# Mutating a minibinder against DNA-deoxyinosine glycosylase

The target was DNA-deoxyinosine glycosylase from Bacillota.

Target sequence: MDRIEAFEPIFGENPKILILGSMPSVKSLENMEYYGHGRNQFWRIMGDLFGFDRYDDYDLRKRMIIENNIALWDVIASCERKGSLDRDIKNAKYNDIIGFIKDNPSIDKIVLNGGKAGGIYRKQFAAYLPHLESFVLYSTSPANAIPYERKYEQWKTIKDWGINDGL

Starting binder sequence: SAMIFQNILERSLRQFEEGEDESEELFEAIEAIESDEEREAGRELLRRINEDFQDRLERAEAAR

Predicted complex (target, then binder):
Amino acid sequence: MDRIEAFEPIFGENPKILILGSMPSVKSLENMEYYGHGRNQFWRIMGDLFGFDRYDDYDLRKRMIIENNIALWDVIASCERKGSLDRDIKNAKYNDIIGFIKDNPSIDKIVLNGGKAGGIYRKQFAAYLPHLESFVLYSTSPANAIPYERKYEQWKTIKDWGINDGL
Amino acid sequence: SAMIFQNILERSLRQFEEGEDESEELFEAIEAIESDEEREAGRELLRRINEDFQDRLERAEAAR
């Protein structure tokens, strides 16, 4: 069983929102992009919220979420797994979420992309970060097949959370 | 094949209310189906399962 590693975090100077998944899918690792499965709706949602197209260049898409004070990471840093199934994860090592928050004190909201990320966050990290609000949102994974509009209606609540008061 | 799809369907109905982990297994099995027609039918079934689950959760929360 091969050991796999998740991505480095994406963030700017003063992120306000940290979005956490569990572990990249096989397709995301193959494409070397967060949420890189073509049917994952994360980038469609971000584009509809912040004014870009989900098919825009990845570097542009990353810049757009950074400009809206959004950081991306995952709760799992590395694990052993045969496929993409979270139940097949063995020997997980978690990312140092607490250290990341300490280094980025502008973060005041945690968004968990799906119940799996939410469960790990609550079990491993939430007790050490009682001052942060956390929100478990519908997974953007294609395995969560509810209509886009239901995902968008929930996810759009984040639109104004990244606005800087000092502008 | 039809037998593989029926086994996935039956497992999904029993496990539908057990959470997101089973949706991921069903998704992977559906995407591995070779027949375009059967794969699309599986995608539609997964959508209905997920919508019914979410509708049940929302009704339960509204009844509080």

All structures and binding effects described here were computed rather than measured, and should be read as predictions.

## Trial 1: F27->M and E51->L

Applied to the starting binder, F27->M and E51->L were predicted to be detrimental to binding. They removed an aromatic ring from helix 1 and a charge from helix 2. Neither design could be placed reliably on the target, so contacts offered no explanation. The starting design remained the incumbent.

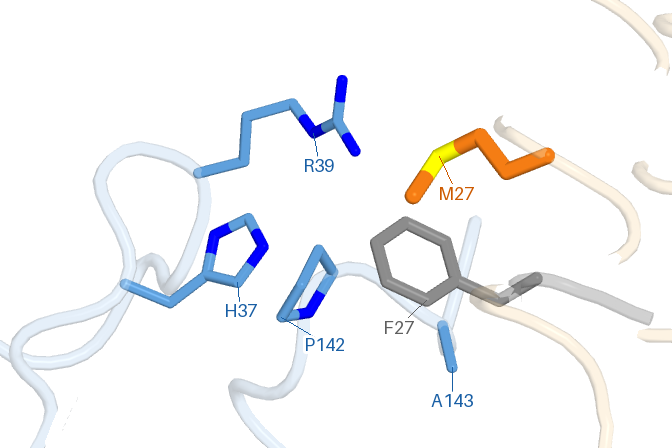
F27->M, with the old side chain in gray, the new in orange, and target H37, R39, P142 and A143 in blue. Each close-up shows one of several predicted models, with close polar atoms joined by dashes; only those that persist from model to model count as bonds in the text.

## Trial 2: E22->R and E51->R

With E22->R and E51->R on the binder, predicted binding went down relative to the incumbent. Each helix exchanged a negative charge for a positive one, but the binding geometry stayed uncertain and the decline unexplained.

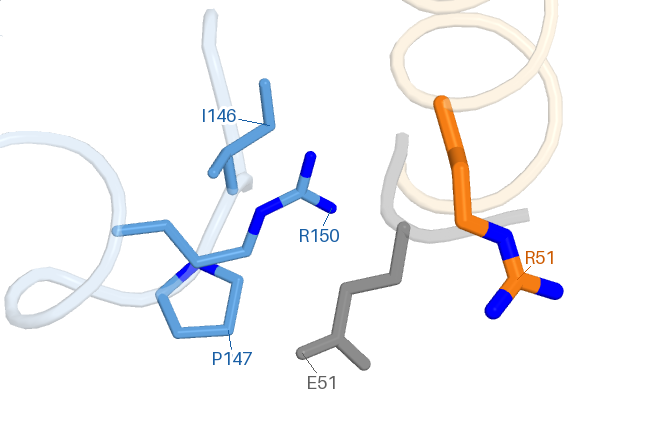
E51->R beside target I146, P147 and R150.

## Trial 3: F16->W and E28->H

Judged against the incumbent, the variant with F16->W and E28->H had a far firmer predicted hold. A defined pose emerged, in which W16 of helix 1 lay against target G115, V136, L137 and Y138, while H28 met target L85. The larger ring plausibly suited this mostly nonpolar patch, although the trial could not apportion credit. Both mutations were carried forward.

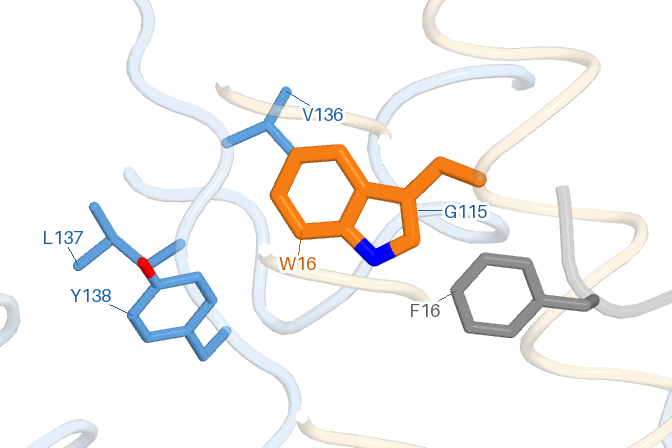
F16->W with target G115, V136, L137 and Y138, the two binders superimposed.

## Trial 4: L13->M and R43->D

Together, L13->M and R43->D were predicted to be highly detrimental. In helix 2, D43 formed a salt bridge with target R39, replacing an encounter between like charges. However, the binder sat differently, and M13 kept none of the contacts that L13 had made with target G118, G119, R122 and V136. The new ion pair apparently could not offset the disruption.

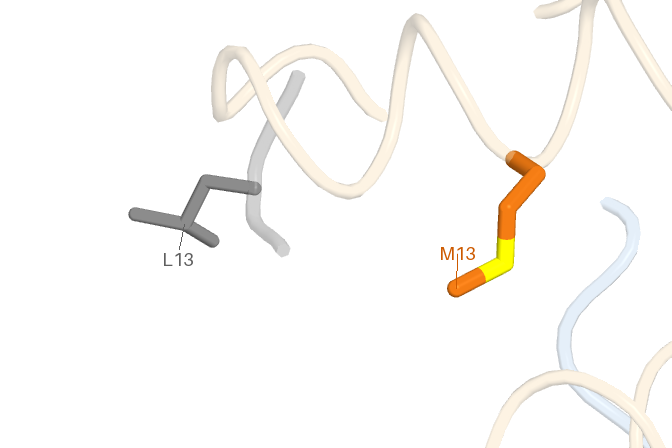
L13->M in the superimposed binders, with no target residue near enough to draw.

## Trial 5: Q54->F

Q54->F sent computed binding sharply down from the incumbent's level. The glutamine, in helix 2, had rested against target Y138 and R150, whereas the variant had no dependable placement. A rigid ring may have fitted poorly where a flexible, neutral amide had served.

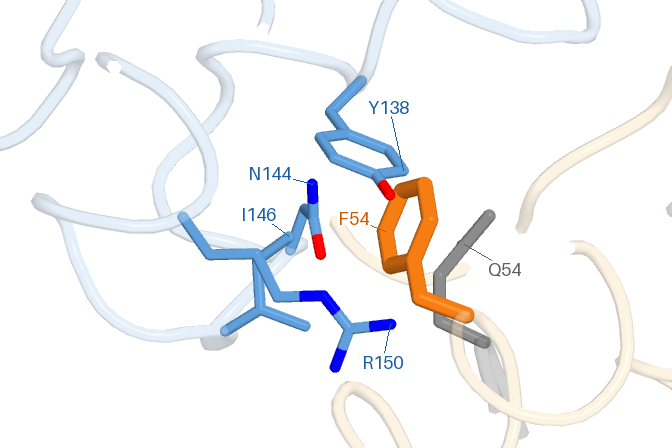
Q54->F overlaid on the earlier pose, with target Y138, N144, I146 and R150.

## Trial 6: L13->A and E58->I

Compared with the incumbent, the variant with L13->A and E58->I had a much looser modelled hold and no well-defined pose. Alanine shortened the side chain that had covered target G118, G119, R122 and V136. Isoleucine could reproduce neither the hydrogen bond from binder E58 to target Y138 nor its salt bridge with target R150. Either mutation could have contributed.

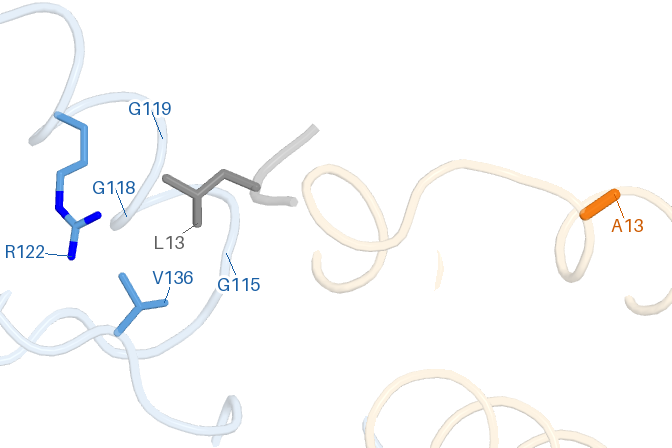
L13->A overlaid on the earlier pose, with target G115, G118, G119, R122 and V136.

## Trial 7: W16->Q

Applied alone, W16->Q was predicted to harm binding. Glutamine still touched target G115 but no longer reached V136, L137 or Y138, and binder E20 also lost its contact with G115. The broad face of the indole probably supplied packing that a slender polar side chain could not.

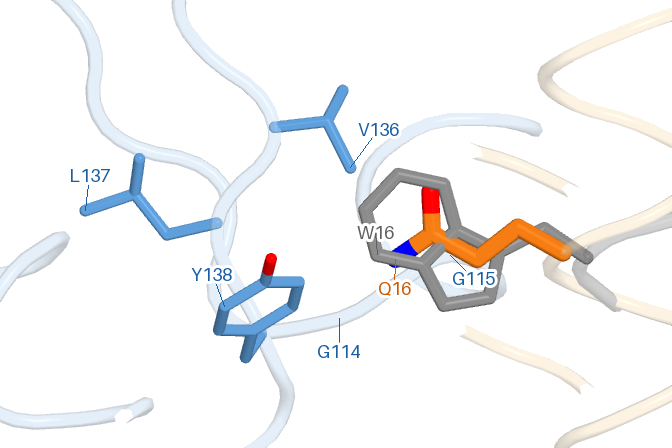
W16->Q beside target G114, G115, V136, L137 and Y138.

## Trial 8: Q54->E

With Q54->E on the binder, predicted binding fell far below the incumbent's, and the pose became uncertain. Glutamate is nearly the shape of glutamine and might have been expected to attract target R150. Binder D55 and E58 already paired with that arginine, however, so another acid may have crowded negative charge together. As with phenylalanine, the result suggested a preference for the neutral amide.

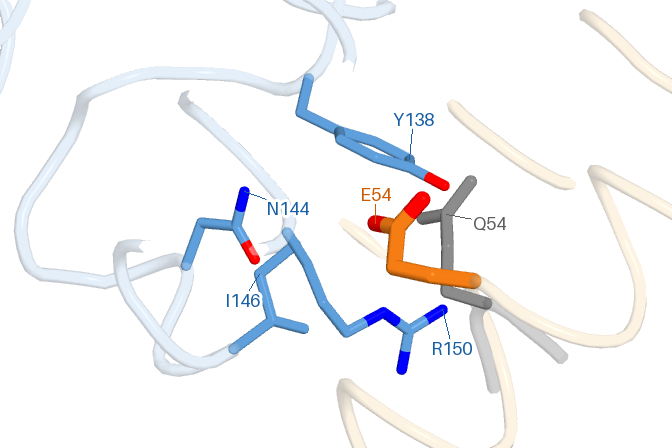
Q54->E beside target Y138, N144, I146 and R150.

## Trial 9: L13->I and D55->F

Against the incumbent, the variant with L13->I and D55->F had a far looser predicted grip and could not be positioned with confidence. Phenylalanine removed the charge that binder D55 had offered to target R150. Isoleucine, which branches closer to the backbone than leucine, may also have fitted less well over target G118 and G119. The two effects were not separated.

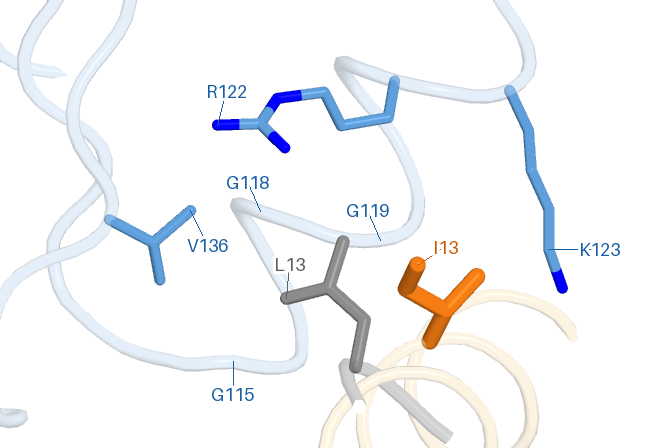
L13->I overlaid on the earlier pose, with target G115, G118, G119, R122, K123 and V136.

## Trial 10: E31->T and E51->P

Introduced together, E31->T and E51->P were predicted to be severely detrimental, leaving no clear binding geometry. Binder E31 had formed a salt bridge with target R39, and binder E51 had lain against target I146 and P147. Threonine lacks the charge, while proline lacks the backbone amide hydrogen and may have distorted helix 2.

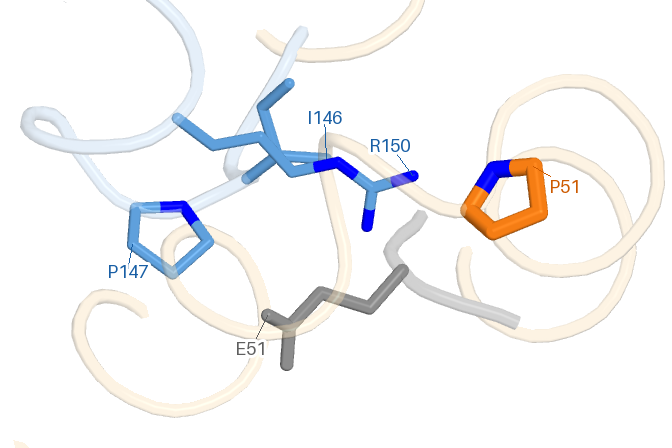
E51->P overlaid on the earlier pose, with target I146, P147 and R150.

## Trial 11: R43->K and R47->F

R43->K and R47->F, both in helix 2, took computed binding steeply down and left the pose unresolved. Lysine preserved the positive charge that had stood near target R39, while phenylalanine replaced a flexible arginine that had leaned on target A145. These contacts did not readily explain so large a loss.

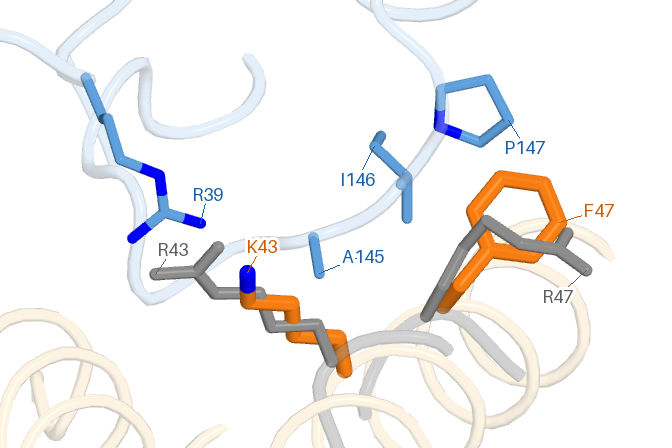
R47->F and R43->K overlaid on the earlier pose, with target R39, A145, I146 and P147.

## Trial 12: E24->P

Judged against the incumbent, the E24->P variant had a much firmer predicted hold. In helix 1, E24 had touched target L85 and D86 and hydrogen-bonded to the D86 backbone, at the price of bringing two acids together. Proline only grazed target A143.

The binder shifted, so that its W16 reached target N144 and its E20 met target K116. Relief of charge repulsion may have helped, but the contacts did not fully explain the gain: binder L13 left target R122 and V136, W16 left target G115, and binder R11 approached the like-charged target R87. This variant became the incumbent.

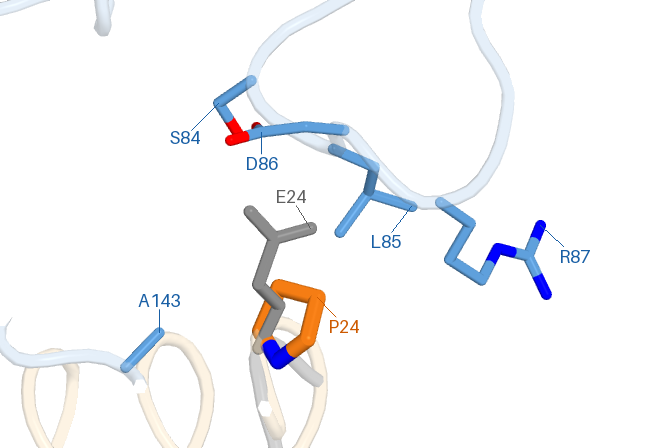
E24->P beside target S84, L85, D86, R87 and A143.

## Trial 13: D21->T and P24->F

Applied to the new incumbent, D21->T and P24->F were predicted to be strongly detrimental. Binder D21 had hydrogen-bonded to target N144 and to the backbones of target G115 and S139, and threonine kept only the link to G115. F24 lay against target D86 and A143. The thinner polar network was a plausible cause, though the added ring could also have mattered.

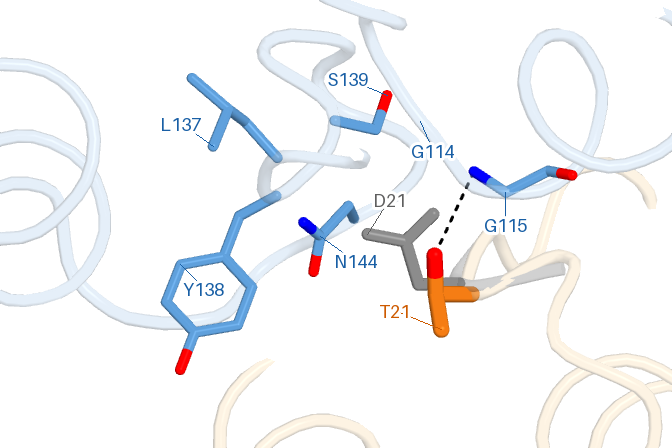
D21->T beside target G114, G115, L137, Y138, S139 and N144.

## Trial 14: E51->P

With E51->P as the sole mutation, predicted binding dropped far below the incumbent's. No reliable pose remained where the glutamate had previously met target I146 and P147. Proline was therefore sufficient to do damage here, probably by disturbing helix 2, in contrast to its effect at binder position 24.

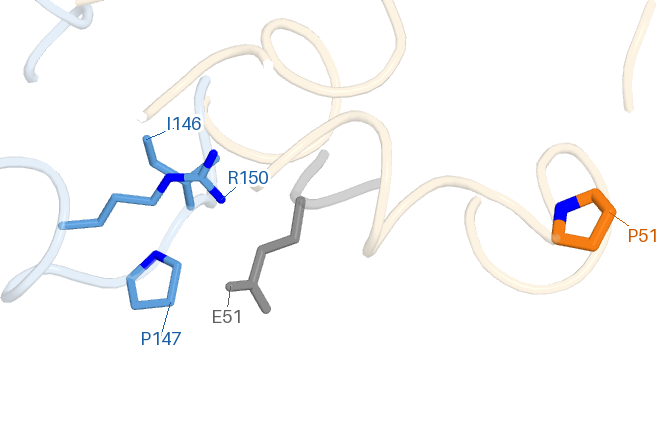
E51->P superimposed on the earlier pose, near target I146, P147 and R150.

## Trial 15: E20->W and D21->N

Relative to the incumbent, the variant with E20->W and D21->N had a far looser computed hold. W20 retained contact with target K116 and added a main-chain hydrogen bond to target G115. N21 touched target Y138 and kept its backbone bond to target N144, but lost the aspartate's other hydrogen bonds.

Elsewhere, target I146 exchanged binder E51 for W16 as a partner, and binder Q54 hydrogen-bonded to target Y138. The new contacts seemingly did not make up for removing the two acids.

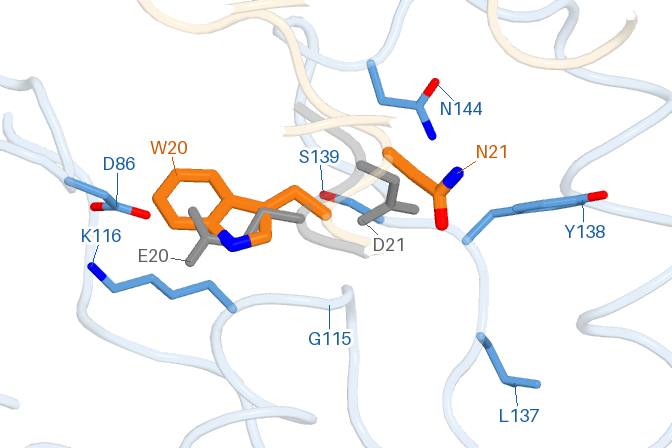
D21->N and E20->W beside target D86, G115, K116, L137, Y138, S139 and N144.

## Trial 16: G19->H and P24->E

In combination, G19->H and P24->E were predicted to benefit binding. Binder G19 had only brushed target G115, and H19 found no lasting partner. The restored E24 regained its contacts with target L85 and D86, including the backbone hydrogen bond and the proximity of like charges.

The pose shifted, bringing binder A2 against target E153 and Q154 and letting the backbone of binder M3 hydrogen-bond to that glutamine. Binder R11 moved away from target R87, while W16 lost target N144 and D21 lost its bond to target G115.

Both mutations were kept. The new incumbent differed from the trial 3 design only by H19, which suggested an indirect effect, perhaps a steadier helix 1 without its flexible glycine. Any cost of E24 apparently depended on its surroundings.

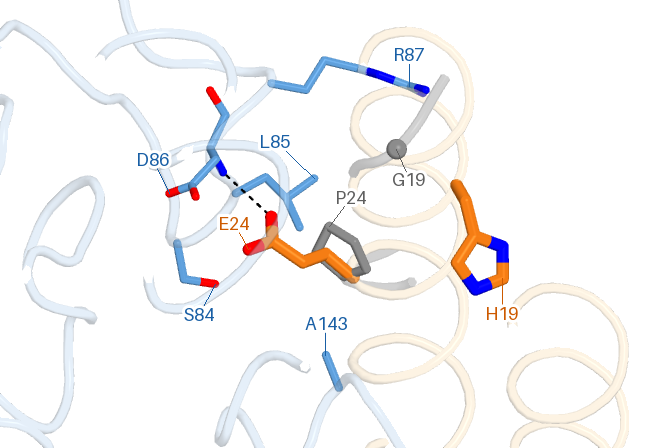
P24->E and G19->H, with target S84, L85, D86, R87 and A143.

## Trial 17: E20->L and E58->D

E20->L and E58->D brought predicted binding down greatly from the incumbent's level. Binder E20 had contacted target G114 and G115 and hydrogen-bonded to the backbones of G115 and K116, whereas leucine merely touched G115. Binder A2 and M3 also lost their contacts. Because D58 preserved the bonds to target Y138 and R150, position 20 was the likelier source of the loss.

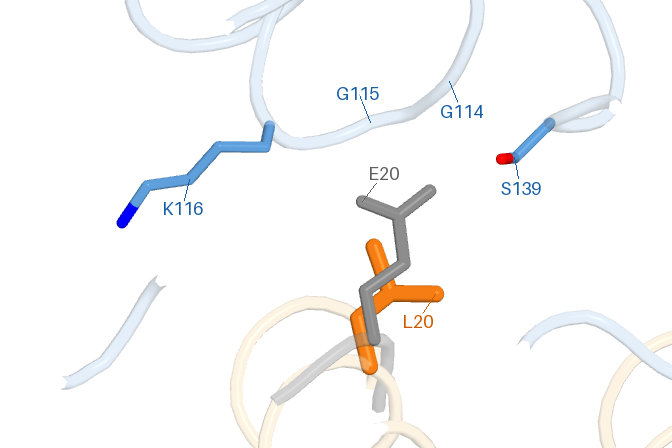
E20->L beside target G114, G115, K116 and S139.

## Trial 18: E58->A

Judged against the incumbent, the E58->A variant's predicted hold was neither appreciably firmer nor looser. Alanine gave up the hydrogen bond to target Y138 and the salt bridge with target R150. Meanwhile binder Q54 gained target I146, and binder N50 lost its packing against target N144. The glutamate's bonds appeared dispensable, perhaps because binder D55 also paired with R150. The incumbent was retained.

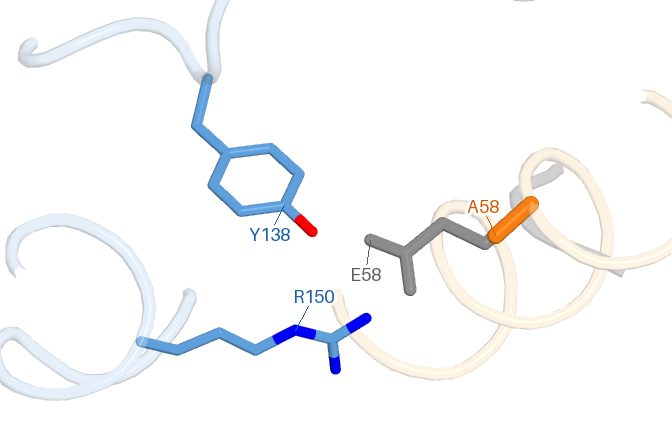
E58->A beside target Y138 and R150.

## Trial 19: H28->E

Applied to this binder, H28->E was predicted to be roughly neutral and was not adopted. Glutamate kept the hydrogen bond to target S84, although both it and binder E24 lost contact with target L85. Tolerance of this reversion suggested that W16 had mattered more in trial 3.

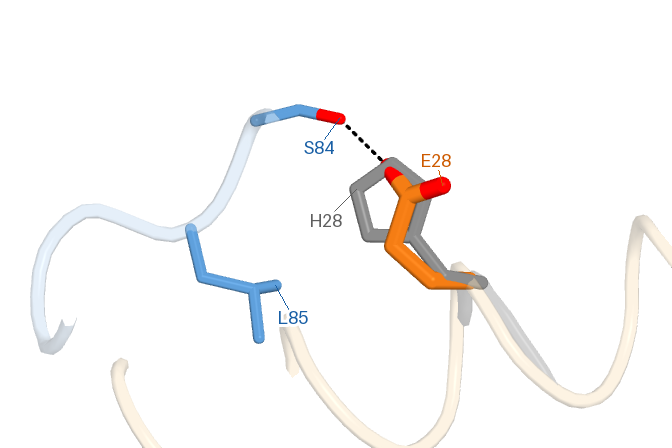
H28->E beside target S84 and L85.

## The design with F16->W, G19->H and E28->H

The best design came from trial 16. It had a confidently modelled interface and was predicted to bind far better than the starting design.

Final binder sequence: SAMIFQNILERSLRQWEEHEDESEELFHAIEAIESDEEREAGRELLRRINEDFQDRLERAEAAR

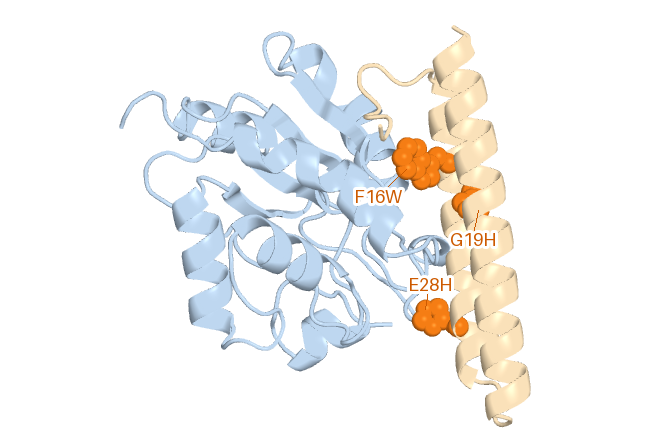
The whole final complex, with the target pale blue, the binder pale orange and the side chains that differ from the start as orange spheres.

## What the target wants from a binder

On binder helix 1, the predictions favored a broad aromatic side chain at position 16, against target G115 and V136 to Y138. Paired mutations also pointed, less directly, to leucine at 13 over target G118 and G119, and to acids at 20 and 21. In the final model, E20 bonded to the target backbone at G115 and K116, and D21 formed salt bridges with target R87 and K116. Histidine was preferred to glycine at 19 despite making no steady contact.

On helix 2, the predictions favored a neutral amide at 54 beside target Y138, a helix-compatible residue at 51 against target I146 and P147, and possibly an acid at 55 for target R150. The binder's N-terminal loop added contacts, including I4 against target F135, L137, T157 and W161, but was never mutated.

Binder positions 28 and 58 tolerated glutamate and alanine respectively, and the preference at 24 seemed to depend on context. The predictions argued against proline at 51, phenylalanine or glutamate at 54, glutamine at 16, and combinations that replaced L13 or removed the acids at 20 or 21.